Nanobody design against an Acinetobacter dienelactone hydrolase family protein

Target, a dienelactone hydrolase family protein from Acinetobacter: AQPEVNADKLAAVGYCYGGKVVLDLARSGAPLQAVITFHGTLTPKAPAQMGQVQAEILVLHGELDSMVTLDDVAAFKAEMYAAKVEHEVIVFADAKHGFSNPLADERAKANGVDLGYNANAEQQGLAAMYVLLNRRLASDVA

Starting nanobody, numbered sequentially along the chain: QVQLVESGGGLVQAGGSLRLSCAASGSTISTLIVGWYRQAPGKQRELVAAIDSRGSTVYADSVKGRFTLSRDNAKNTVYLQMNSLKPEDTAVYYCNVFSTRQYWGQGTQVTVSS

Co-folded model of the target and the binder:
């Protein structure tokens, strides 16, 4: 059976730089229920303001990410706390930037960049995203 | 470090039910996402269900509608209710929390006979 889709309830997912795009959309007050990032850029173009963010935000981050650091994560958490944004950051042990991409190891070798696939982090990240989506995008009884 | 103990497995006929328990000690799991996994002989361990801190769940397609995951934070325990069991559900079942270094227990054997 097909899952029900509520056209009034939307979410956005971003990977790498796409994470910044969807986070800045959430920060702007877009009418999204959820925003999820996988190893995404966390620095804002304009920081979230109290009362402005509608989305619940899930950041899926790799502990060993050299491109988005734990200092960036700490700053993101401080921003979210100051703006009273519902959020969660999950930091996966032993995961690098690109942990959700099965081709990350191949691309790291080819391009000399610090990327890495982590199957456990991918599996857990997808499950975390789906439990959030199920909670926030569930159809209302009509 | 949290320690997880699976229990509740056994032998059941197809169509039957079992309730698995994942009891945690060492620290609370009330704020953590907990997953149930299974591993049949010769196959890789697969995630079959997960539950977040607010009780929201996700299920693998093969078990959706038959398995129900719940949590009792006062008992620091997560439950997997398995109904309408099929022989293909036969596996060792494990639970674990997300994001921490994975530490797998002995699991609990579920055997479904036709």
């Amino acid at each position: 059976a097909q899952p029900e889709v509520n056209a009034d309830k939307l979410a956005a997912v971003g990977y790498c730089y796409g994470g910044k795009v969807v986070l800045d959309l959430a920060r702007s007050g877009a009418p999204l229920q959820a925003v999820i990032t996988f190893h995404g850029t966390l620095t804002p173009k304009a920081p979230a303001q109290m009362g402005q963010v509608q989305a619940e935000i899930l950041v899926l981050h790799g502990e060993l990410d050299s491109m988005v650091t734990l200092d960036d994560v700490a700053a993101f958490k401080a921003e979210m706390y100051a703006a009273k944004v519902e959020h969660e950051v999950i930091v996966f042990a032993d995961a690098k930037h690109g942990f959700s991409n099965p081709l990350a190891d191949e691309r790291a070798k080819a391009n000399g960049v610090d990327l890495g696939y982590n199957a456990n982090a991918e599996q857990q990240g997808l499950a975390a995203m789906y439990v959030l989506l199920n909670r926030r995008l569930a159809s209302d009884v009509a | 470090q949290v320690q997880l103990v699976e229990s509740g497995g056994g032998l059941v006929q197809a169509g039957g039910s079992l309730r698995l328990s994942c009891a945690a000690s060492g620290s609370t799991i009330s704020t953590l996402i907990v997953g149930w996994y299974r591993q049949a002989p010769g196959k890789q361990r697969e995630l079959v269900a997960a539950i977040d801190s607010r009780g929201s769940t996700v299920y693998a397609d093969s078990v959706k509608g038959r398995f129900t995951l719940s949590r009792d934070n006062a008992k620091n325990t997560v439950y997997l209710q398995m109904n309408s069991l099929k022989p293909e559900d036969t596996a060792v079942y494990y639970c674990n929390v997300f994001s921490t270094r994975q530490y797998w227990g002995q699991g609990t054997q579920v055997t479904v006979s036709s």

All structures and binding outcomes here are computed, and none has been measured.

Round 1 makes three mutations in the binder: Thr28Ser, Arg54Tyr and Ser56Thr. Thr28, in CDR1, has no lasting target contact. In CDR2, Arg54 forms salt bridges with target Glu56 and Glu86 but lies against the like-charged Arg135. Ser56 touches target Val131 and Arg135 and hydrogen bonds to the Val131 backbone. Predicted binding improves after these mutations, and all three are carried forward.

Tyr54 hydrogen bonds to target Glu86 and still rests against Arg135. Thr56 loses the hydrogen bond but adds contact with target Asn134, and framework Leu47 gains a backbone hydrogen bond to target Gln123. Relief of charge repulsion beside Arg135 may explain the gain, though no single mutation can be credited.

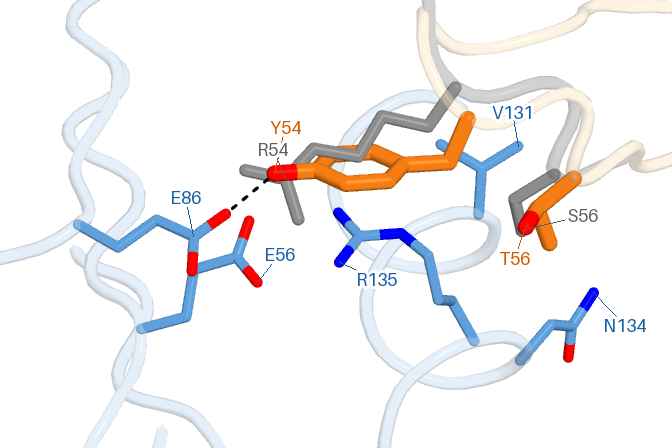
Ser56Thr and Arg54Tyr, with old side chains in gray, new ones in orange, and target Glu56, Glu86, Val131, Asn134 and Arg135 in blue. These views use one predicted model apiece and draw its polar contacts as dashes; a bond that most other predictions lack is treated as absent in the text.

Round 2 tries Phe98Leu in CDR3, where the phenylalanine touches target Ile90, Gln124, Ala127 and Ala128. The mutation favors binding in the model and joins the best design so far.

Leu98 keeps only Ile90 and Gln124. Binder Ile33 now reaches target Val131, and Tyr37 trades a hydrogen bond to target Gln124 for packing against Gln123. The backbone hydrogen bond to Gln123 passes from binder Leu47, which loses touch with that residue, to Arg45. The smaller side chain probably lets the binder settle differently against the target helix.

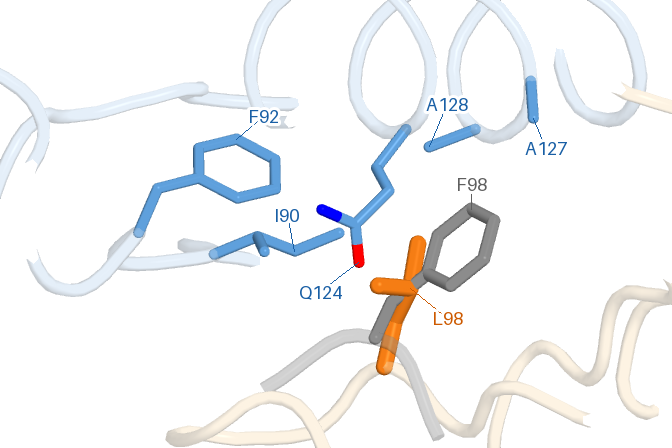
Phe98Leu with target Ile90, Phe92, Gln124, Ala127 and Ala128.

Round 3 combines Thr31Ser, Val58Ala, Ser99Gly and Thr100Asp. Val58, in CDR2, sits against target Tyr130 and Val131. Thr31 in CDR1 has no regular partner, while Ser99 and Thr100 in CDR3 only graze target Ile90 and Val91, respectively. What the set does to predicted binding is strengthen it, and all four mutations are kept.

Ala58 touches only Tyr130, and the other new residues make no consistent contact. Binder Leu47 gains target Tyr130 and takes back the backbone hydrogen bond to Gln123 from Arg45. Tyr37 adds target Gln124, while Ile33 loses Val131 and Leu98 loses Ile90. A smaller residue at 58 may let the framework approach the helix, but its effect cannot be separated from the others.

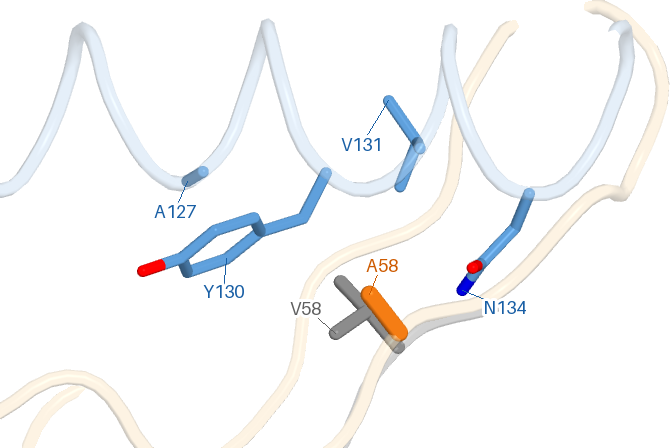
Val58Ala with target Ala127, Tyr130, Val131 and Asn134.

Round 4 makes Asp52Glu, Tyr54Trp, Ala58Val and Leu98Asn. Asp52, in CDR2, touches target Val131 and forms a salt bridge with Arg135. Tyr54 meets target Glu86 and Arg135, Ala58 meets Tyr130, and Leu98 meets Gln124. Computed binding deteriorates sharply against the best design so far, and the set is dropped.

The variant cannot be placed reliably on the target, so its contacts are unknown. Enlarging three CDR2 residues at once could crowd the helix, and asparagine at 98 gives up a hydrophobic side chain.

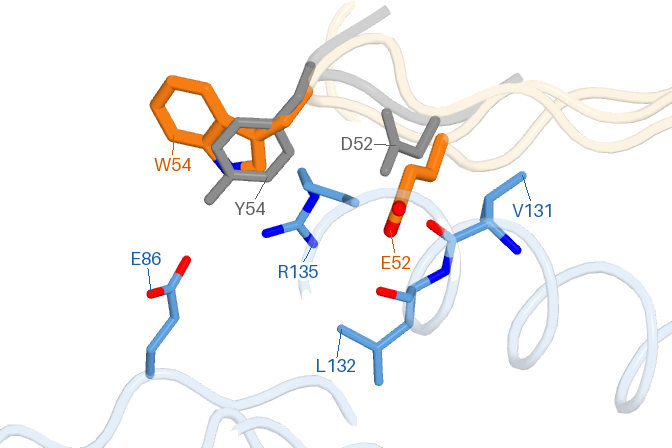
Tyr54Trp and Asp52Glu, overlaid on the earlier design's pose, with target Glu86, Val131, Leu132 and Arg135.

Round 5 tries Tyr54Glu, Thr56Phe and Gln102Leu. Tyr54 hydrogen bonds to target Glu86, and Thr56 lies against Asn134 and Arg135. Gln102, in CDR3, hydrogen bonds to the backbone of target Val91 and Ala93 and touches Phe92. Together the mutations strongly disfavor predicted binding, and none is kept.

No dependable binding position emerges. Each change is a plausible cause: glutamate could repel target Glu86, phenylalanine may be too large at 56, and a leucine side chain cannot make the hydrogen bonds of Gln102.

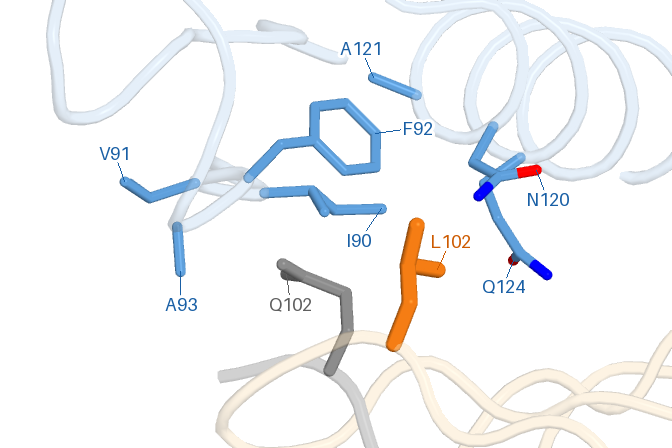
Gln102Leu with target Ile90, Val91, Phe92, Ala93, Asn120, Ala121 and Gln124.

Round 6 makes Tyr54Val alone, replacing the side chain that hydrogen bonds to target Glu86 and lies along Arg135. What this does to modelled binding is leave it about as it is, and Tyr54 stays.

Val54 only brushes Arg135 and has no bond to Glu86. The tyrosine's contacts therefore seem to add little, which fits the idea that losing the arginine in round 1 matters more than gaining the ring.

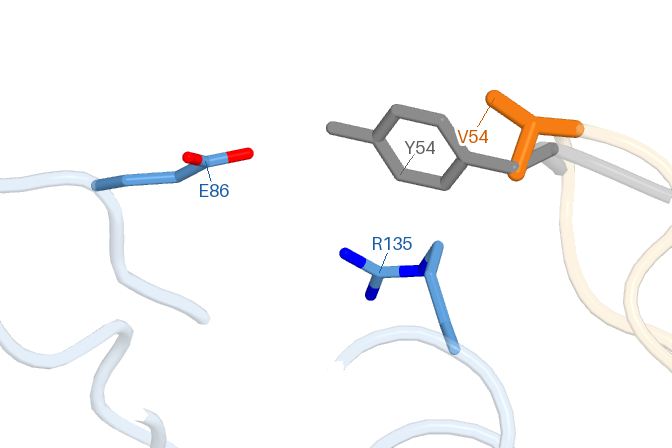
Tyr54Val with target Glu86 and Arg135.

Round 7 combines Ile33Leu, Ile51Arg, Asp52Leu and Gln102Asn. Ile33, in CDR1, rests on target Ala128, and Ile51, in CDR2, grazes Val131. Asp52 pairs with target Arg135, and Gln102 bonds to the Val91 and Ala93 backbone. Predicted binding after these mutations is far poorer, and the best design so far stands.

The model gives no trustworthy complex. Leucine at 52 cannot form the salt bridge, and asparagine at 102 may be too short to reach the target backbone, although the other two mutations could also contribute.

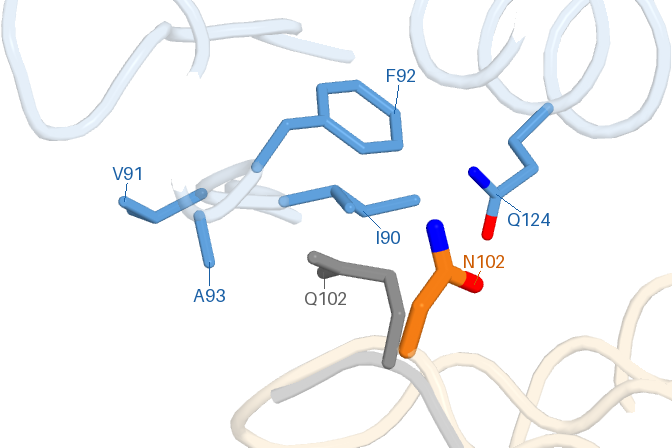
Gln102Asn, overlaid on the earlier design's pose, with target Ile90, Val91, Phe92, Ala93 and Gln124.

Round 8 tries Ser53Gly, at a CDR2 position with no persistent target contact. The mutation has a roughly neutral influence on predicted binding and is not adopted. Glycine also stays clear of the target, so there is probably little to gain or lose by removing this side chain.

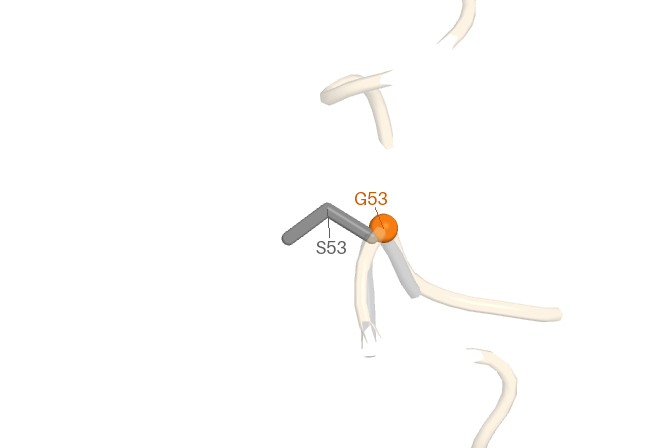
Ser53Gly, with no target residue near enough to be drawn.

Round 9 makes Asn96Ser in CDR3, where the asparagine touches and hydrogen bonds to target Gln124. The change leaves computed binding much as it is, and Asn96 is retained.

Ser96 still hydrogen bonds to Gln124, which suggests that either small polar residue can do this job. Elsewhere, binder Gln44 gains a hydrogen bond to target Tyr117, and binder Gln102 and Trp104 reach Gln124 and Asn120, respectively, without a net benefit.

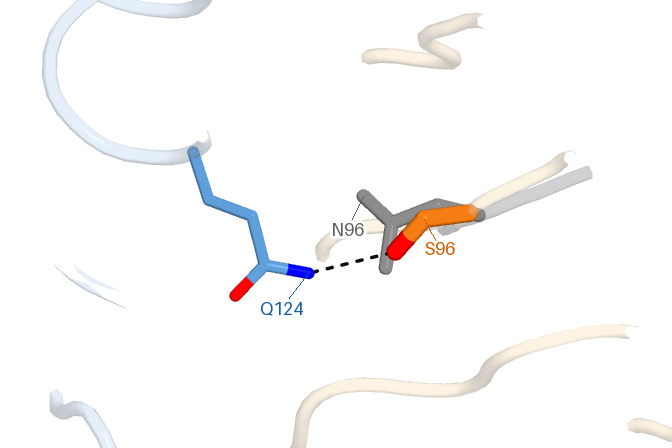
Asn96Ser with target Gln124.

Round 10 tries Ile51Trp, where the isoleucine makes only glancing contact with target Val131. Predicted binding remains comparable after the mutation, so Ile51 stays.

Trp51 is just as marginal to Val131, while binder Gln44 picks up target Ala119 and Gln102 picks up Gln124. Tolerance of so large a ring suggests that this side chain points mostly away from the interface.

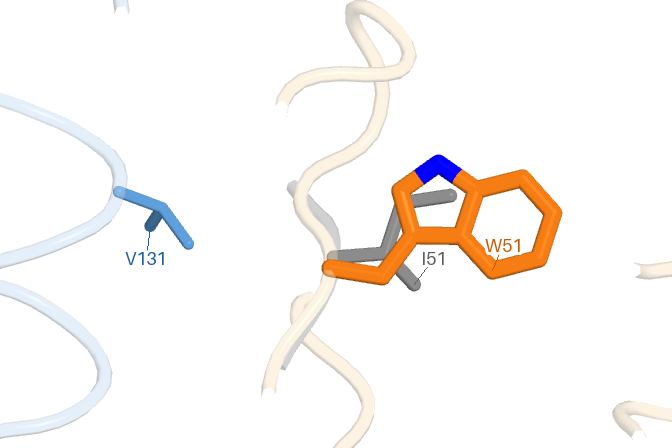
Ile51Trp with target Val131.

Round 11 makes Tyr54Phe, removing the hydroxyl that bonds to target Glu86 from the ring beside Arg135. The mutation is about neutral for modelled binding and is not carried forward. Phe54 keeps the Arg135 contact without the hydrogen bond, which again appears dispensable, as it does with valine.

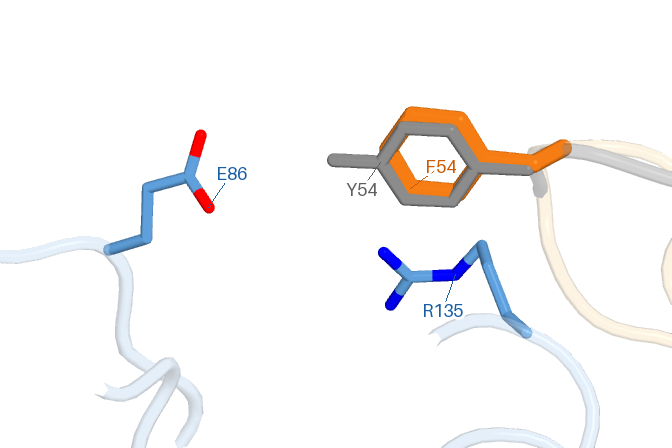
Tyr54Phe with target Glu86 and Arg135.

Round 12 combines Ile51Met with two returns to the starting sequence, Tyr54Arg and Leu98Phe. Ile51 skims target Val131, Tyr54 meets Glu86 and Arg135, and Leu98 touches Gln124. What the combination does to predicted binding is weaken it, and it is set aside.

Met51 remains peripheral. Arg54 forms a salt bridge with target Glu86 but again puts a positive charge beside Arg135. Phe98 spreads over target Ile90, Phe92, Gln124 and Ala128, while Gln124 loses binder Tyr37 and gains Gln102. Given rounds 1 and 2, the reversions are the likelier causes, even though Phe98 touches more of the target than leucine does.

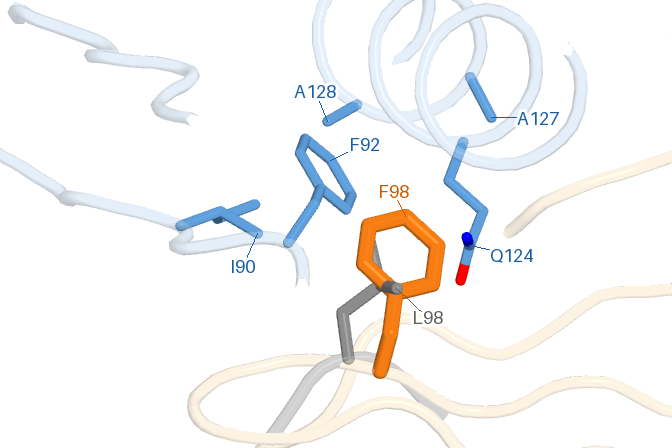
Leu98Phe with target Ile90, Phe92, Gln124, Ala127 and Ala128.

Round 13 tries Gln102Arg alone. The glutamine hydrogen bonds to the backbone of target Val91 and Ala93 and lies against Phe92. Computed binding deteriorates after the mutation, and Gln102 stays.

Arg102 forms a salt bridge with target Glu63 and touches Ala93, but the backbone bonds are gone and the binder shifts. Its Leu47 moves from target Tyr130 to Gln124, Leu98 reaches Ala128, and Gly99 makes a backbone hydrogen bond to Gln124. Ile33 loses target Ala128, and Tyr37 loses Gln123. The new charge pair apparently does not repay the loss of the glutamine's fit.

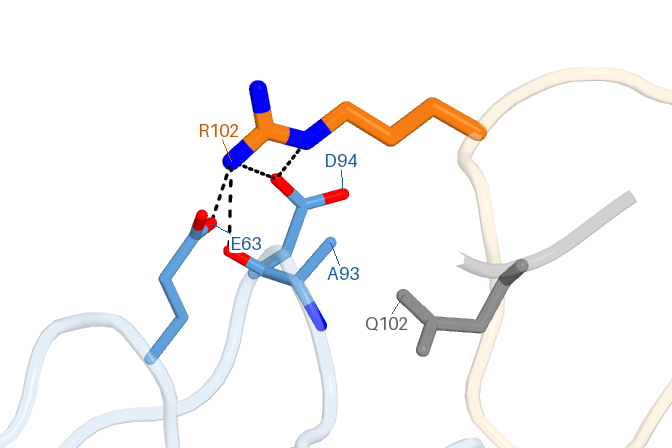
Gln102Arg, with the old binder overlaid on the new pose, beside target Glu63, Ala93 and Asp94.

Round 14 makes Ile51Lys, Thr56Tyr and Ala58Pro, all in CDR2. Ile51 lightly touches target Val131, Thr56 meets Asn134 and Arg135, and Ala58 meets Tyr130. These mutations heavily disfavor binding in the model and are discarded.

The binder's placement is too uncertain to read contacts from. Tyrosine at 56 may collide with the end of the target helix, and proline could distort the backbone next to binder Thr57, which hydrogen bonds to target Asn134.

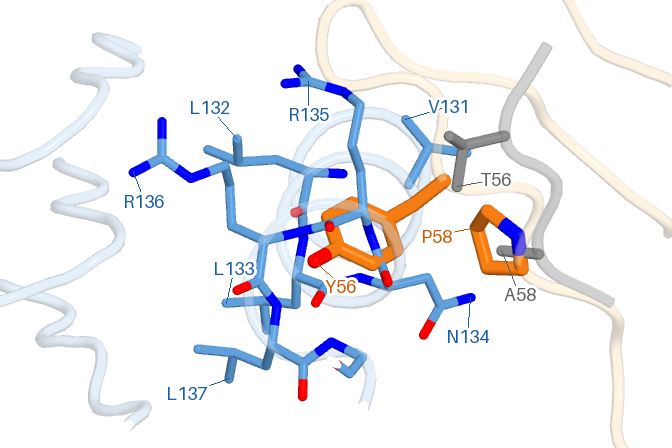
Thr56Tyr and Ala58Pro, overlaid on the earlier design's pose, with target Val131 through Ala138.

Round 15 combines Ala50Ile, Ile51Phe, Asp52Glu and Asn96Leu. Ala50, in CDR2, just reaches target Ala127 and Val131, and Ile51 grazes Val131. Asp52 pairs with target Arg135, and Asn96 bonds to Gln124. Their effect on predicted binding is to weaken it greatly, and the best design so far is unchanged.

With no reliable complex, the cause is uncertain. Longer side chains at 50 and 52 may push against the helix, and leucine at 96 cannot keep the side-chain hydrogen bond. Phe51 is a weaker suspect, since tryptophan is tolerated there.

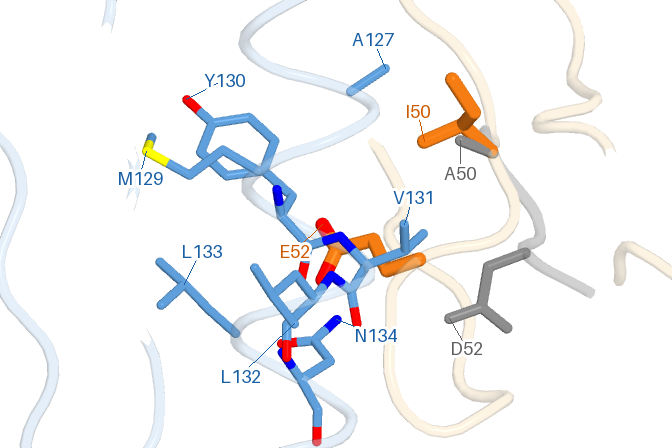
Asp52Glu and Ala50Ile, overlaid on the earlier design's pose, with target Ala127 and Met129 through Asn134.

The best design overall is the one from round 3, carrying Thr28Ser, Thr31Ser, Arg54Tyr, Ser56Thr, Val58Ala, Phe98Leu, Ser99Gly and Thr100Asp. It is predicted to bind far better than the starting nanobody, and its interface is modelled with confidence.

Final sequence: QVQLVESGGGLVQAGGSLRLSCAASGSSISSLIVGWYRQAPGKQRELVAAIDSYGTTAYADSVKGRFTLSRDNAKNTVYLQMNSLKPEDTAVYYCNVLGDRQYWGQGTQVTVSS

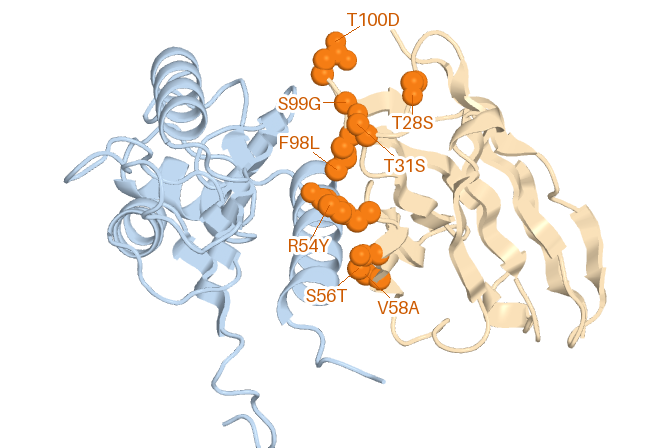
The final complex, with the target in pale blue, the binder in pale orange and side chains that differ from the start as orange spheres.

The predictions favor a binder that fits closely along the target helix from Gln123 to Arg135. Binder Ile33 and framework Tyr37, Leu47 and Trp104 supply hydrophobic and aromatic packing, and the backbones of Leu47 and Thr57 add hydrogen bonds. In CDR3, the predictions favor leucine over phenylalanine at 98, glutamine at 102 to bond to the backbone of target Val91 and Ala93, and a small polar residue, asparagine or serine, at 96 facing target Gln124. In CDR2, they favor an uncharged residue at 54, where tyrosine, phenylalanine and valine do about equally well. Aspartate at 52 opposite target Arg135, threonine at 56 and alanine at 58 also appear favored, though only on the evidence of combined mutations.

Arginine at binder position 102 is the clearest thing to avoid. Charge at 54, aromatic rings at 56, proline at 58, bulk at 50 and replacement of Asp52 all occur in designs with poorer predicted binding, but none is tested alone. On this target, an added salt bridge or a broader contact is not enough by itself to improve predicted binding.